User: How can a binder grip a site where a proline-rich loop, offering backbone groups and small nonpolar surfaces, lies among helices crowded with charges? The target is subunit D of bacterial 1,2-phenylacetyl-CoA epoxidase, and the binder is a nanobody.

Target: MNTVEDVRDALREVLDPEYPISLVDLGLIRGIEVKGSKAEIKLTYTCMGCPAMDMIQDDVRDRILEMDGIDEVDIEVVWETWSRKDITPLGKKRLKEVGVV

Starting nanobody: EVQLLESGGGEVQPGGSLRLSCAASGFTVSTAFMSWYRQAPGKQREWVSTINRGGRTYYAESVKGRFTISRDNAKNTLYLQMSSLRAEDTAVYYCATYILGGRGRYDDDRLYWGQGTLVTVKP

Folding the sequences together gives this model.
Amino acid sequence: MNTVEDVRDALREVLDPEYPISLVDLGLIRGIEVKGSKAEIKLTYTCMGCPAMDMIQDDVRDRILEMDGIDEVDIEVVWETWSRKDITPLGKKRLKEVGVV
Amino acid sequence: EVQLLESGGGEVQPGGSLRLSCAASGFTVSTAFMSWYRQAPGKQREWVSTINRGGRTYYAESVKGRFTISRDNAKNTLYLQMSSLRAEDTAVYYCATYILGGRGRYDDDRLYWGQGTLVTVKP
């Protein structure tokens, strides 16, 4: 059976298209639960009205459904303010490597 | 060794079209996370477009509807088709790829850049 950490590791392979940093390292994953073969994911956003959010949700769904033992994924977009403080140390290292702002 | 080589830049009139190419070696573009960025004189580098590992494409709002990112697996090449070009599109265009390490080895991940190709849209 898959654990929360198995799902989190899979989400490290889902990258933000503008900043090639995983959603985990950007601090966008706000909750993960695994109930048998069902994964439940709480996702926040980096900006209000970001046009890529639907596509990012599709990327999450596509990746998690590739996991053995997962056949259902629920994604809840949560109203939690995101800021650069939510970026992990690894994410900050990657952000510097990209060199954008 | 990962290498990226951009080509296809040049001068074009407003409303014109260009196709940029990014020839890749040292990895396979077909499942790679690849992006285009640009940098105008005196400005910060900005993101233009991305194609992700699964082939889903993303565009900056300023280029959406005018630019198309694609890849050709047989030629191991990334493209940026630009149309309806404007003076503000003048910049050096860079392709980039982000190469993930194996699972659990994300500190081995690397971002690679090409040297850039200049696009000039006449005033």

Expert: It has to cover nonpolar surface while finding partners for the polar groups it takes out of water. All structures and binding outcomes here are computed, not measured. Numbering runs sequentially along each chain, without an antibody scheme. Mutations are always in the binder, and each mutant is compared with the parent, the best design so far.

User: Is T50R expected to increase affinity?

Expert: No, a decrease is expected. In CDR2, T50 rests against target P17 and hydrogen-bonds to its backbone. Arginine bonds to the target's D16 backbone instead, while binder W47 loses its hydrogen bond and binder F33 loses both proline contacts. The long side chain probably disturbs its neighbours' fit.

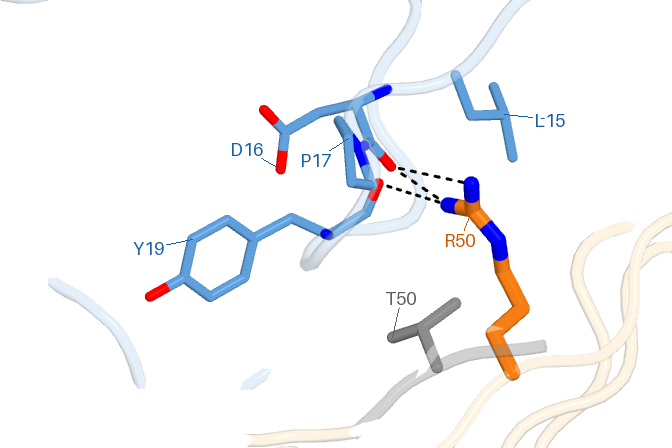
T50R beside target L15, D16 and P17, with the old side chain gray, the new one orange and target residues blue. In every panel, a dashed line is a polar contact in that particular model; the text counts only contacts that most of the models share.

User: Briefly, what is the expected effect of F33L?

Expert: It is expected to diminish binding greatly. F33, in CDR1, covers target L15, P17 and P20. The mutant has no reliably predicted placement, so it is only an inference that leucine cannot replace the ring's broad surface.

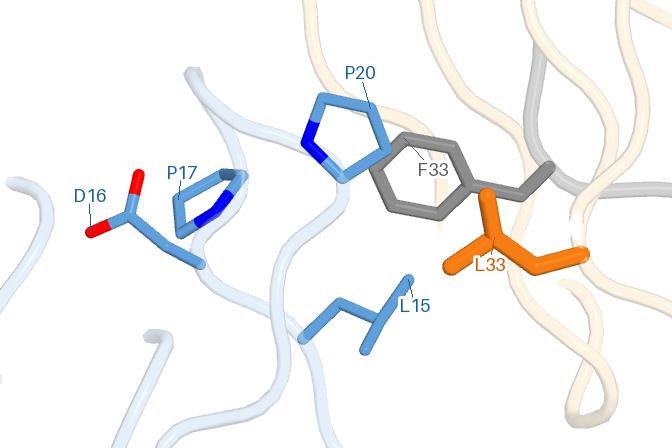
F33L with target L15, P17 and P20.

User: Evaluate N52R against the parent.

Expert: It probably underperforms. In CDR2, a hydrogen bond to target D59 becomes a salt bridge with added packing. That looks attractive, and the contacts do not explain the decline.

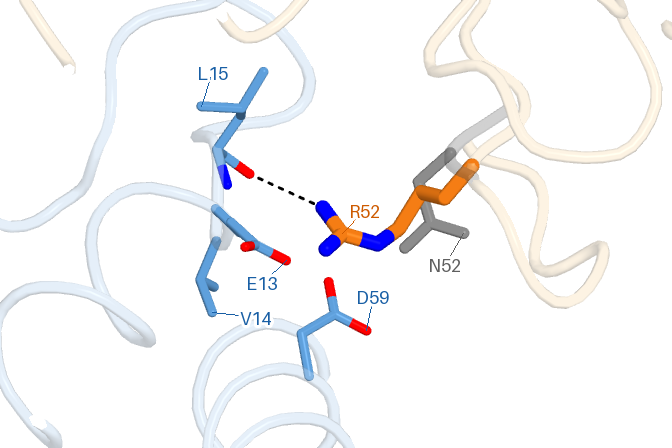
N52R with target E13, V14, L15 and D59.

User: If S35Y were made, would binding suffer?

Expert: No, binding is predicted to improve, and this mutant becomes the parent. S35, in CDR1, only grazes target P17. Tyrosine lies along target E18, Y19 and P20 and hydrogen-bonds to the backbone of D16 and Y19. Binder F33 trades its proline contacts for target V14. The larger residue seems to fill unused space while satisfying the loop's polar groups.

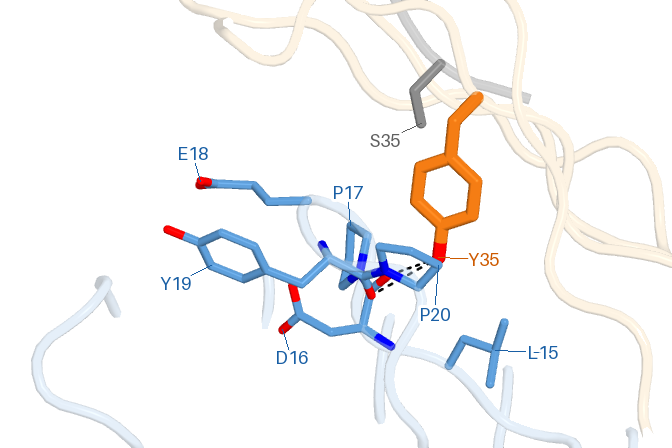
S35Y and the target loop from L15 to P20.

User: Is complex formation favoured or disfavoured by T57S/Y106R?

Expert: Neither, by prediction, so the parent stays. Position 57 in CDR2 hardly reaches target M55 either way. In CDR3, R106 still lies against target R12 but replaces tyrosine's hydrogen bond with a pairing of like charges, suggesting that this contact matters little.

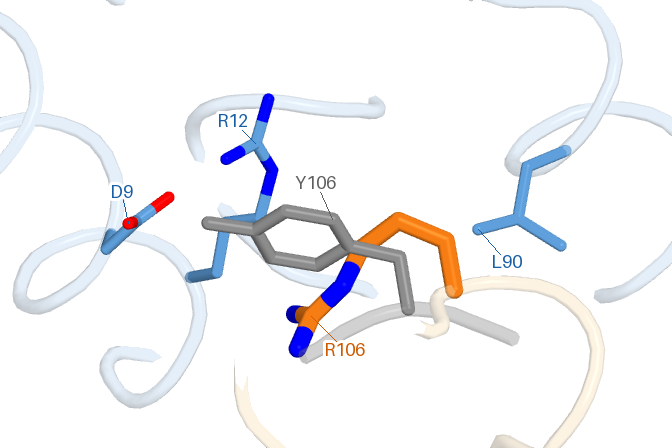
Y106R with target D9, R12 and L90.

User: What is the expected binding outcome of Y106G?

Expert: Probably unchanged binding, and the mutation is not kept. The contacts with target R12 disappear, while the glycine backbone and binder Y98 both gain hydrogen bonds to target R94. These may compensate, or the ring may simply be dispensable.

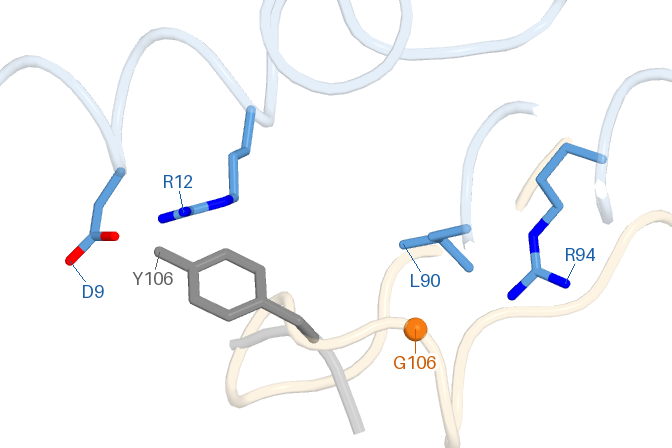
Y106G with target R12 and R94.

User: Should Y106E/L111W raise affinity?

Expert: No, a drop is expected. E106 puts a negative charge near target D9. Also in CDR3, L111 touches target P20, E97 and V98; tryptophan gives up E97 and bonds to the P20 backbone. Binder Y35 and Y37 each lose a hydrogen bond to the loop. Repulsion, crowding or both could be responsible.

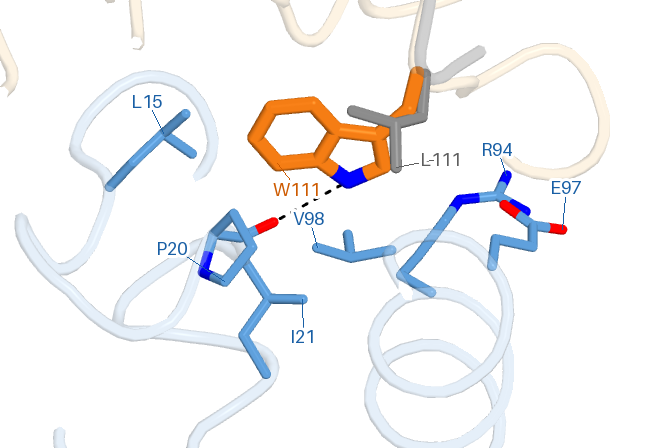
L111W with target P20, E97 and V98.

User: In short, what should N52D/R56I do?

Expert: It is expected to weaken binding. D52 confronts target D59 with a like charge where asparagine offers a hydrogen bond. I56 keeps contact with target M55 but loses arginine's salt bridges to D59 and D62. Both CDR2 changes seem poorly suited to this acidic patch, though their effects cannot be separated.

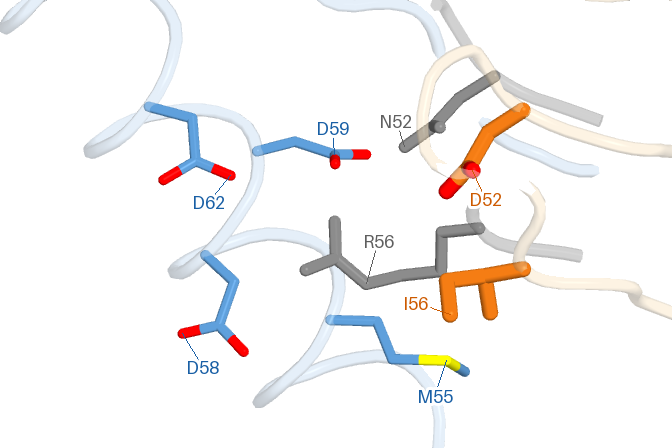
N52D/R56I with target M55, D59 and D62.

User: How does G54F compare with the parent?

Expert: It probably outperforms it, and is carried forward alongside S35Y. Glycine at this CDR2 position makes no lasting contact, whereas phenylalanine lies across target D59, D62 and R63. Even charged residues have carbon stems, which plausibly give the ring a surface to rest on.

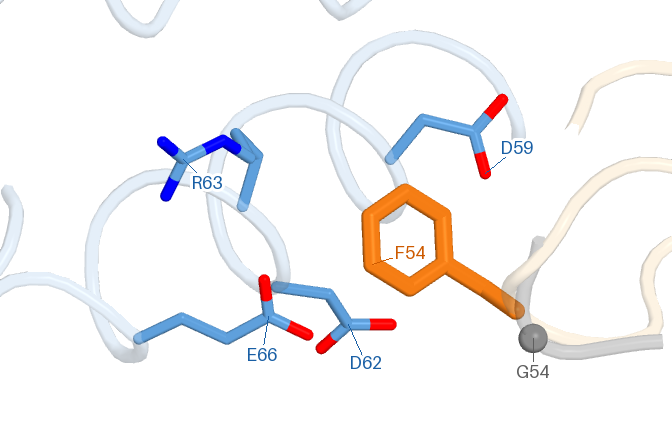
G54F with target D59, D62 and R63.

User: Would binding suffer with F33Y?

Expert: Yes, predicted binding suffers severely. The parent's F33 sits against target V14 and L15, but the mutant cannot be placed with confidence. The added hydroxyl may lack room among its present neighbours.

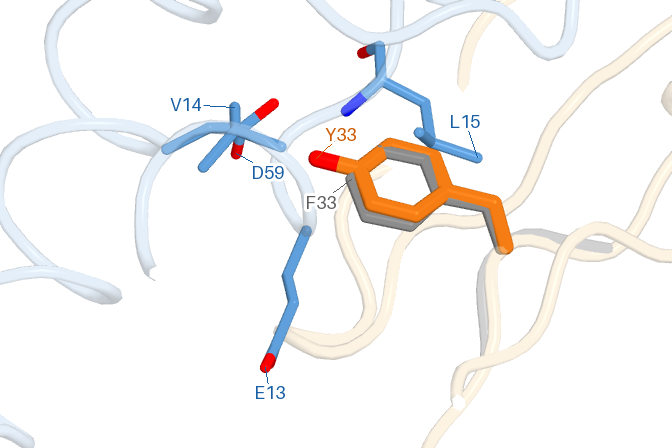
F33Y, laid onto the parent's pose, with target V14, L15 and D59.

User: Does Y35W/F54H favour or disfavour the complex?

Expert: It is predicted to disfavour it. W35 makes a backbone hydrogen bond to target P17 but loses tyrosine's bonds to D16 and Y19. H54 reaches target E66 and keeps D62, but leaves D59 and R63. Either exchange could account for the loss.

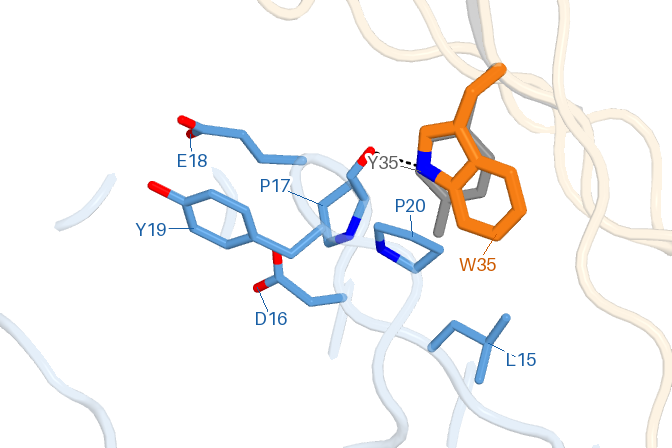
Y35W with target D16, P17, Y19 and P20.

User: What outcome is expected from R110K?

Expert: Probably no change in binding, so R110 stays. Both side chains are positive, and at this CDR3 position both merely brush target R94.

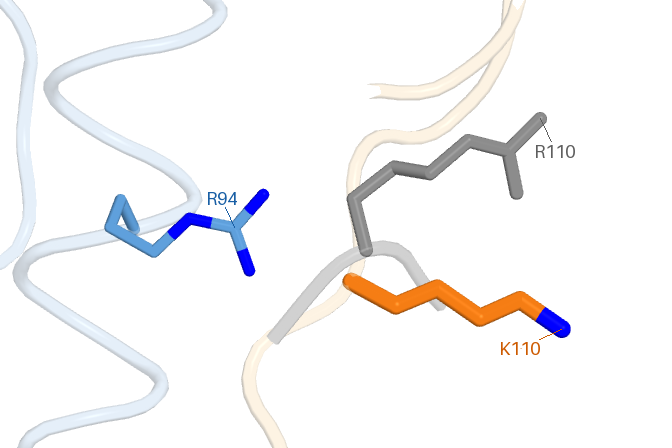
R110K with target R94.

User: Is F54K expected to increase affinity?

Expert: No, a large decrease is expected. Lysine might seem a natural partner for target D59 and D62, but the mutant has no dependable pose to inspect. Losing the ring's flat surface and bringing a positive charge near target R63 are possible causes.

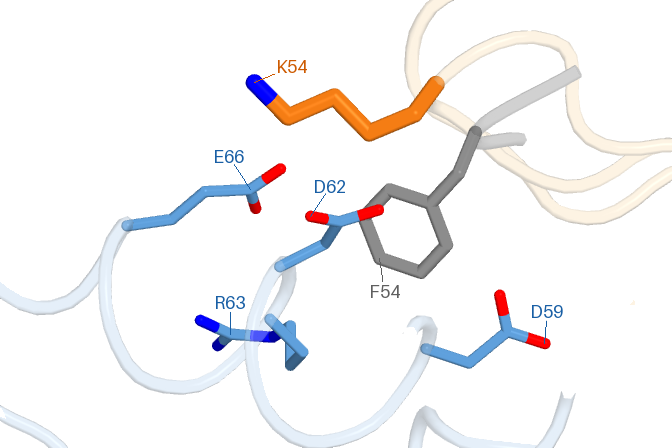
F54K with target D59, D62, R63 and E66.

User: What is the short answer for T50S/R56N?

Expert: It is expected to diminish binding. S50 keeps the backbone hydrogen bond to target P17 but, lacking threonine's methyl group, no longer packs there. N56 hydrogen-bonds to target D59 in place of the salt bridges to D59 and D62. Both losses may contribute.

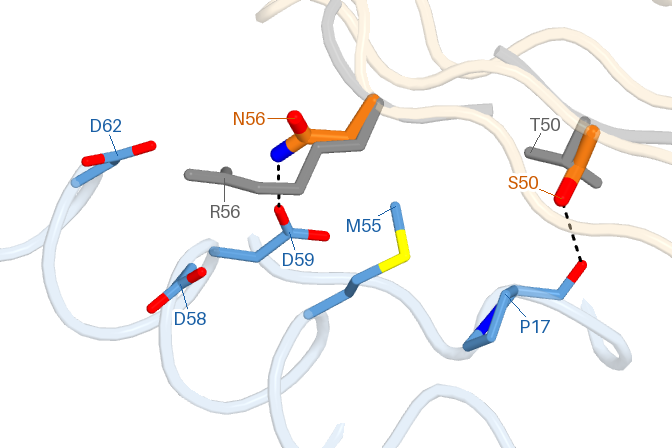
T50S/R56N with target P17, D59 and D62.

User: Evaluate F54L against the parent.

Expert: It probably falls short. Of the ring's contacts with target D59, D62 and R63, leucine retains only D62. Being nonpolar is apparently not enough, and the breadth of the ring seems to matter.

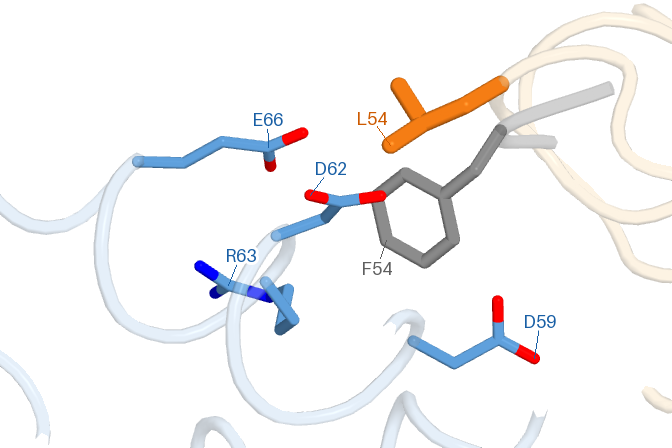
F54L with target D59, D62 and R63.

User: If Y106G/L111R were made, would binding suffer?

Expert: Yes, it is predicted to suffer. G106 again bonds through its backbone to target R94. R111 gives up leucine's packing against target P20, E97 and V98, and only skims R94 and E97. Since Y106G alone is neutral in the earlier parent, L111R is the likelier cause.

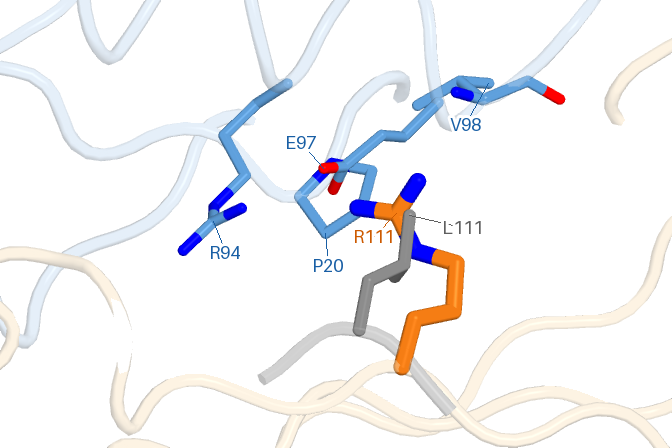
L111R with target P20, R94, E97 and V98.

User: Is complex formation favoured or disfavoured by R56L?

Expert: Strongly disfavoured, by prediction. Leucine still touches target M55, but the salt bridges to D59 and D62 vanish, and binder Y58 loses its hydrogen bond to target D59. This single mutation suggests that arginine's charge and reach matter, consistent with both double mutants that remove it.

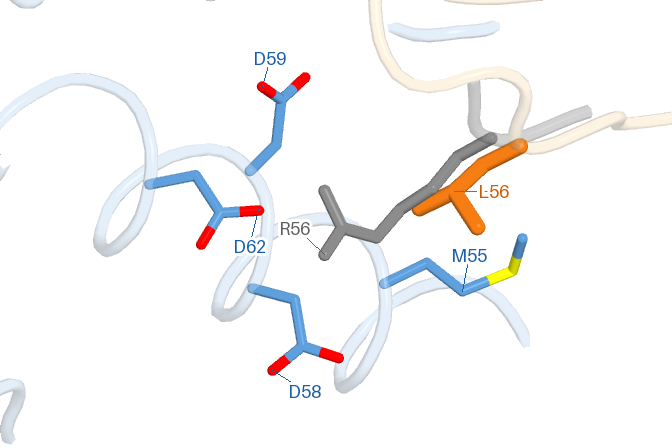
R56L with target M55, D58, D59 and D62.

User: What is the expected binding outcome of F33Y/N52S?

Expert: Probably improved binding, and both mutations are kept. Y33 preserves the packing against target V14 and L15 and adds hydrogen bonds to the L15 backbone and D59. S52 retains asparagine's bond to target D59, and binder R53 gains a salt bridge to target E13. F33Y alone fares very badly in the same parent, so the smaller serine may make room for the hydroxyl. The effect of N52S alone is unknown.

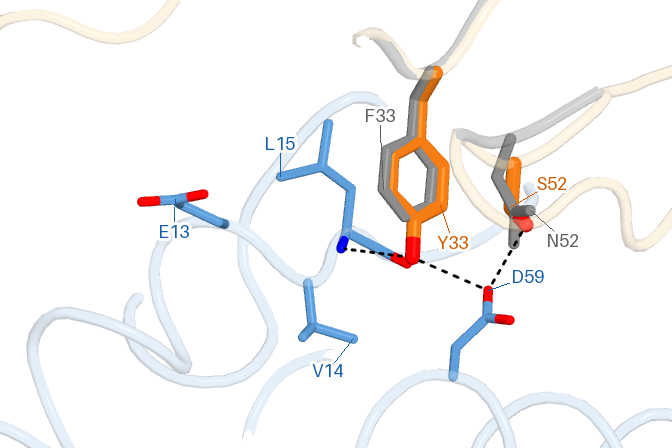
F33Y/N52S with target E13, V14, L15 and D59.

User: Which design is best overall?

Expert: The one carrying F33Y/S35Y/N52S/G54F. It is predicted to bind far better than the starting nanobody, and its interface is modelled with confidence.

Final nanobody: EVQLLESGGGEVQPGGSLRLSCAASGFTVSTAYMYWYRQAPGKQREWVSTISRFGRTYYAESVKGRFTISRDNAKNTLYLQMSSLRAEDTAVYYCATYILGGRGRYDDDRLYWGQGTLVTVKP

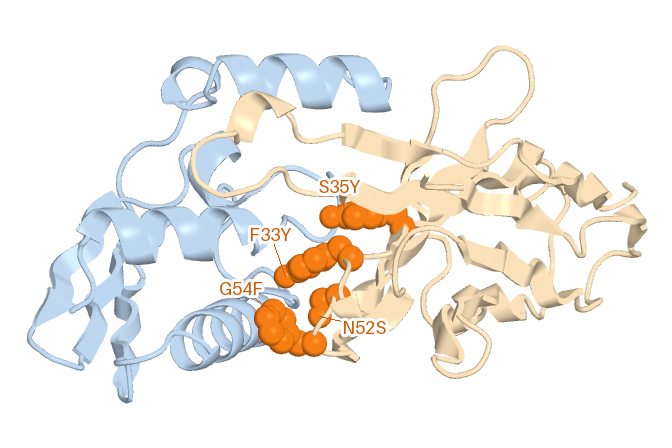
The whole final complex, with the target pale blue, the binder pale orange and side chains that differ from the start as orange spheres.

User: What does this target want from a binder?

Expert: At the target loop from V14 to P20, the predictions favour aromatic side chains that can also hydrogen-bond to backbone. Binder Y33, Y35 and framework residues Y37 and W47 supply these, with a compact T50 beside them and a nonpolar L111 at the loop's end. Tyrosine at 33 is favoured only when paired with serine at 52.

At the acidic helix around target D59 and D62, they favour binder R56 for salt bridges, F54 for broad packing and a small, neutral hydrogen-bonding residue at 52. Binder positions 57, 106 and 110 appear more tolerant.

They argue against leucine at binder position 33, arginine at 50 or 52, lysine or leucine at 54, an uncharged residue at 56, and probably a bulky or charged one at 111. Opposite charge alone does not ensure a predicted gain here, because each side chain must also fit among its neighbours.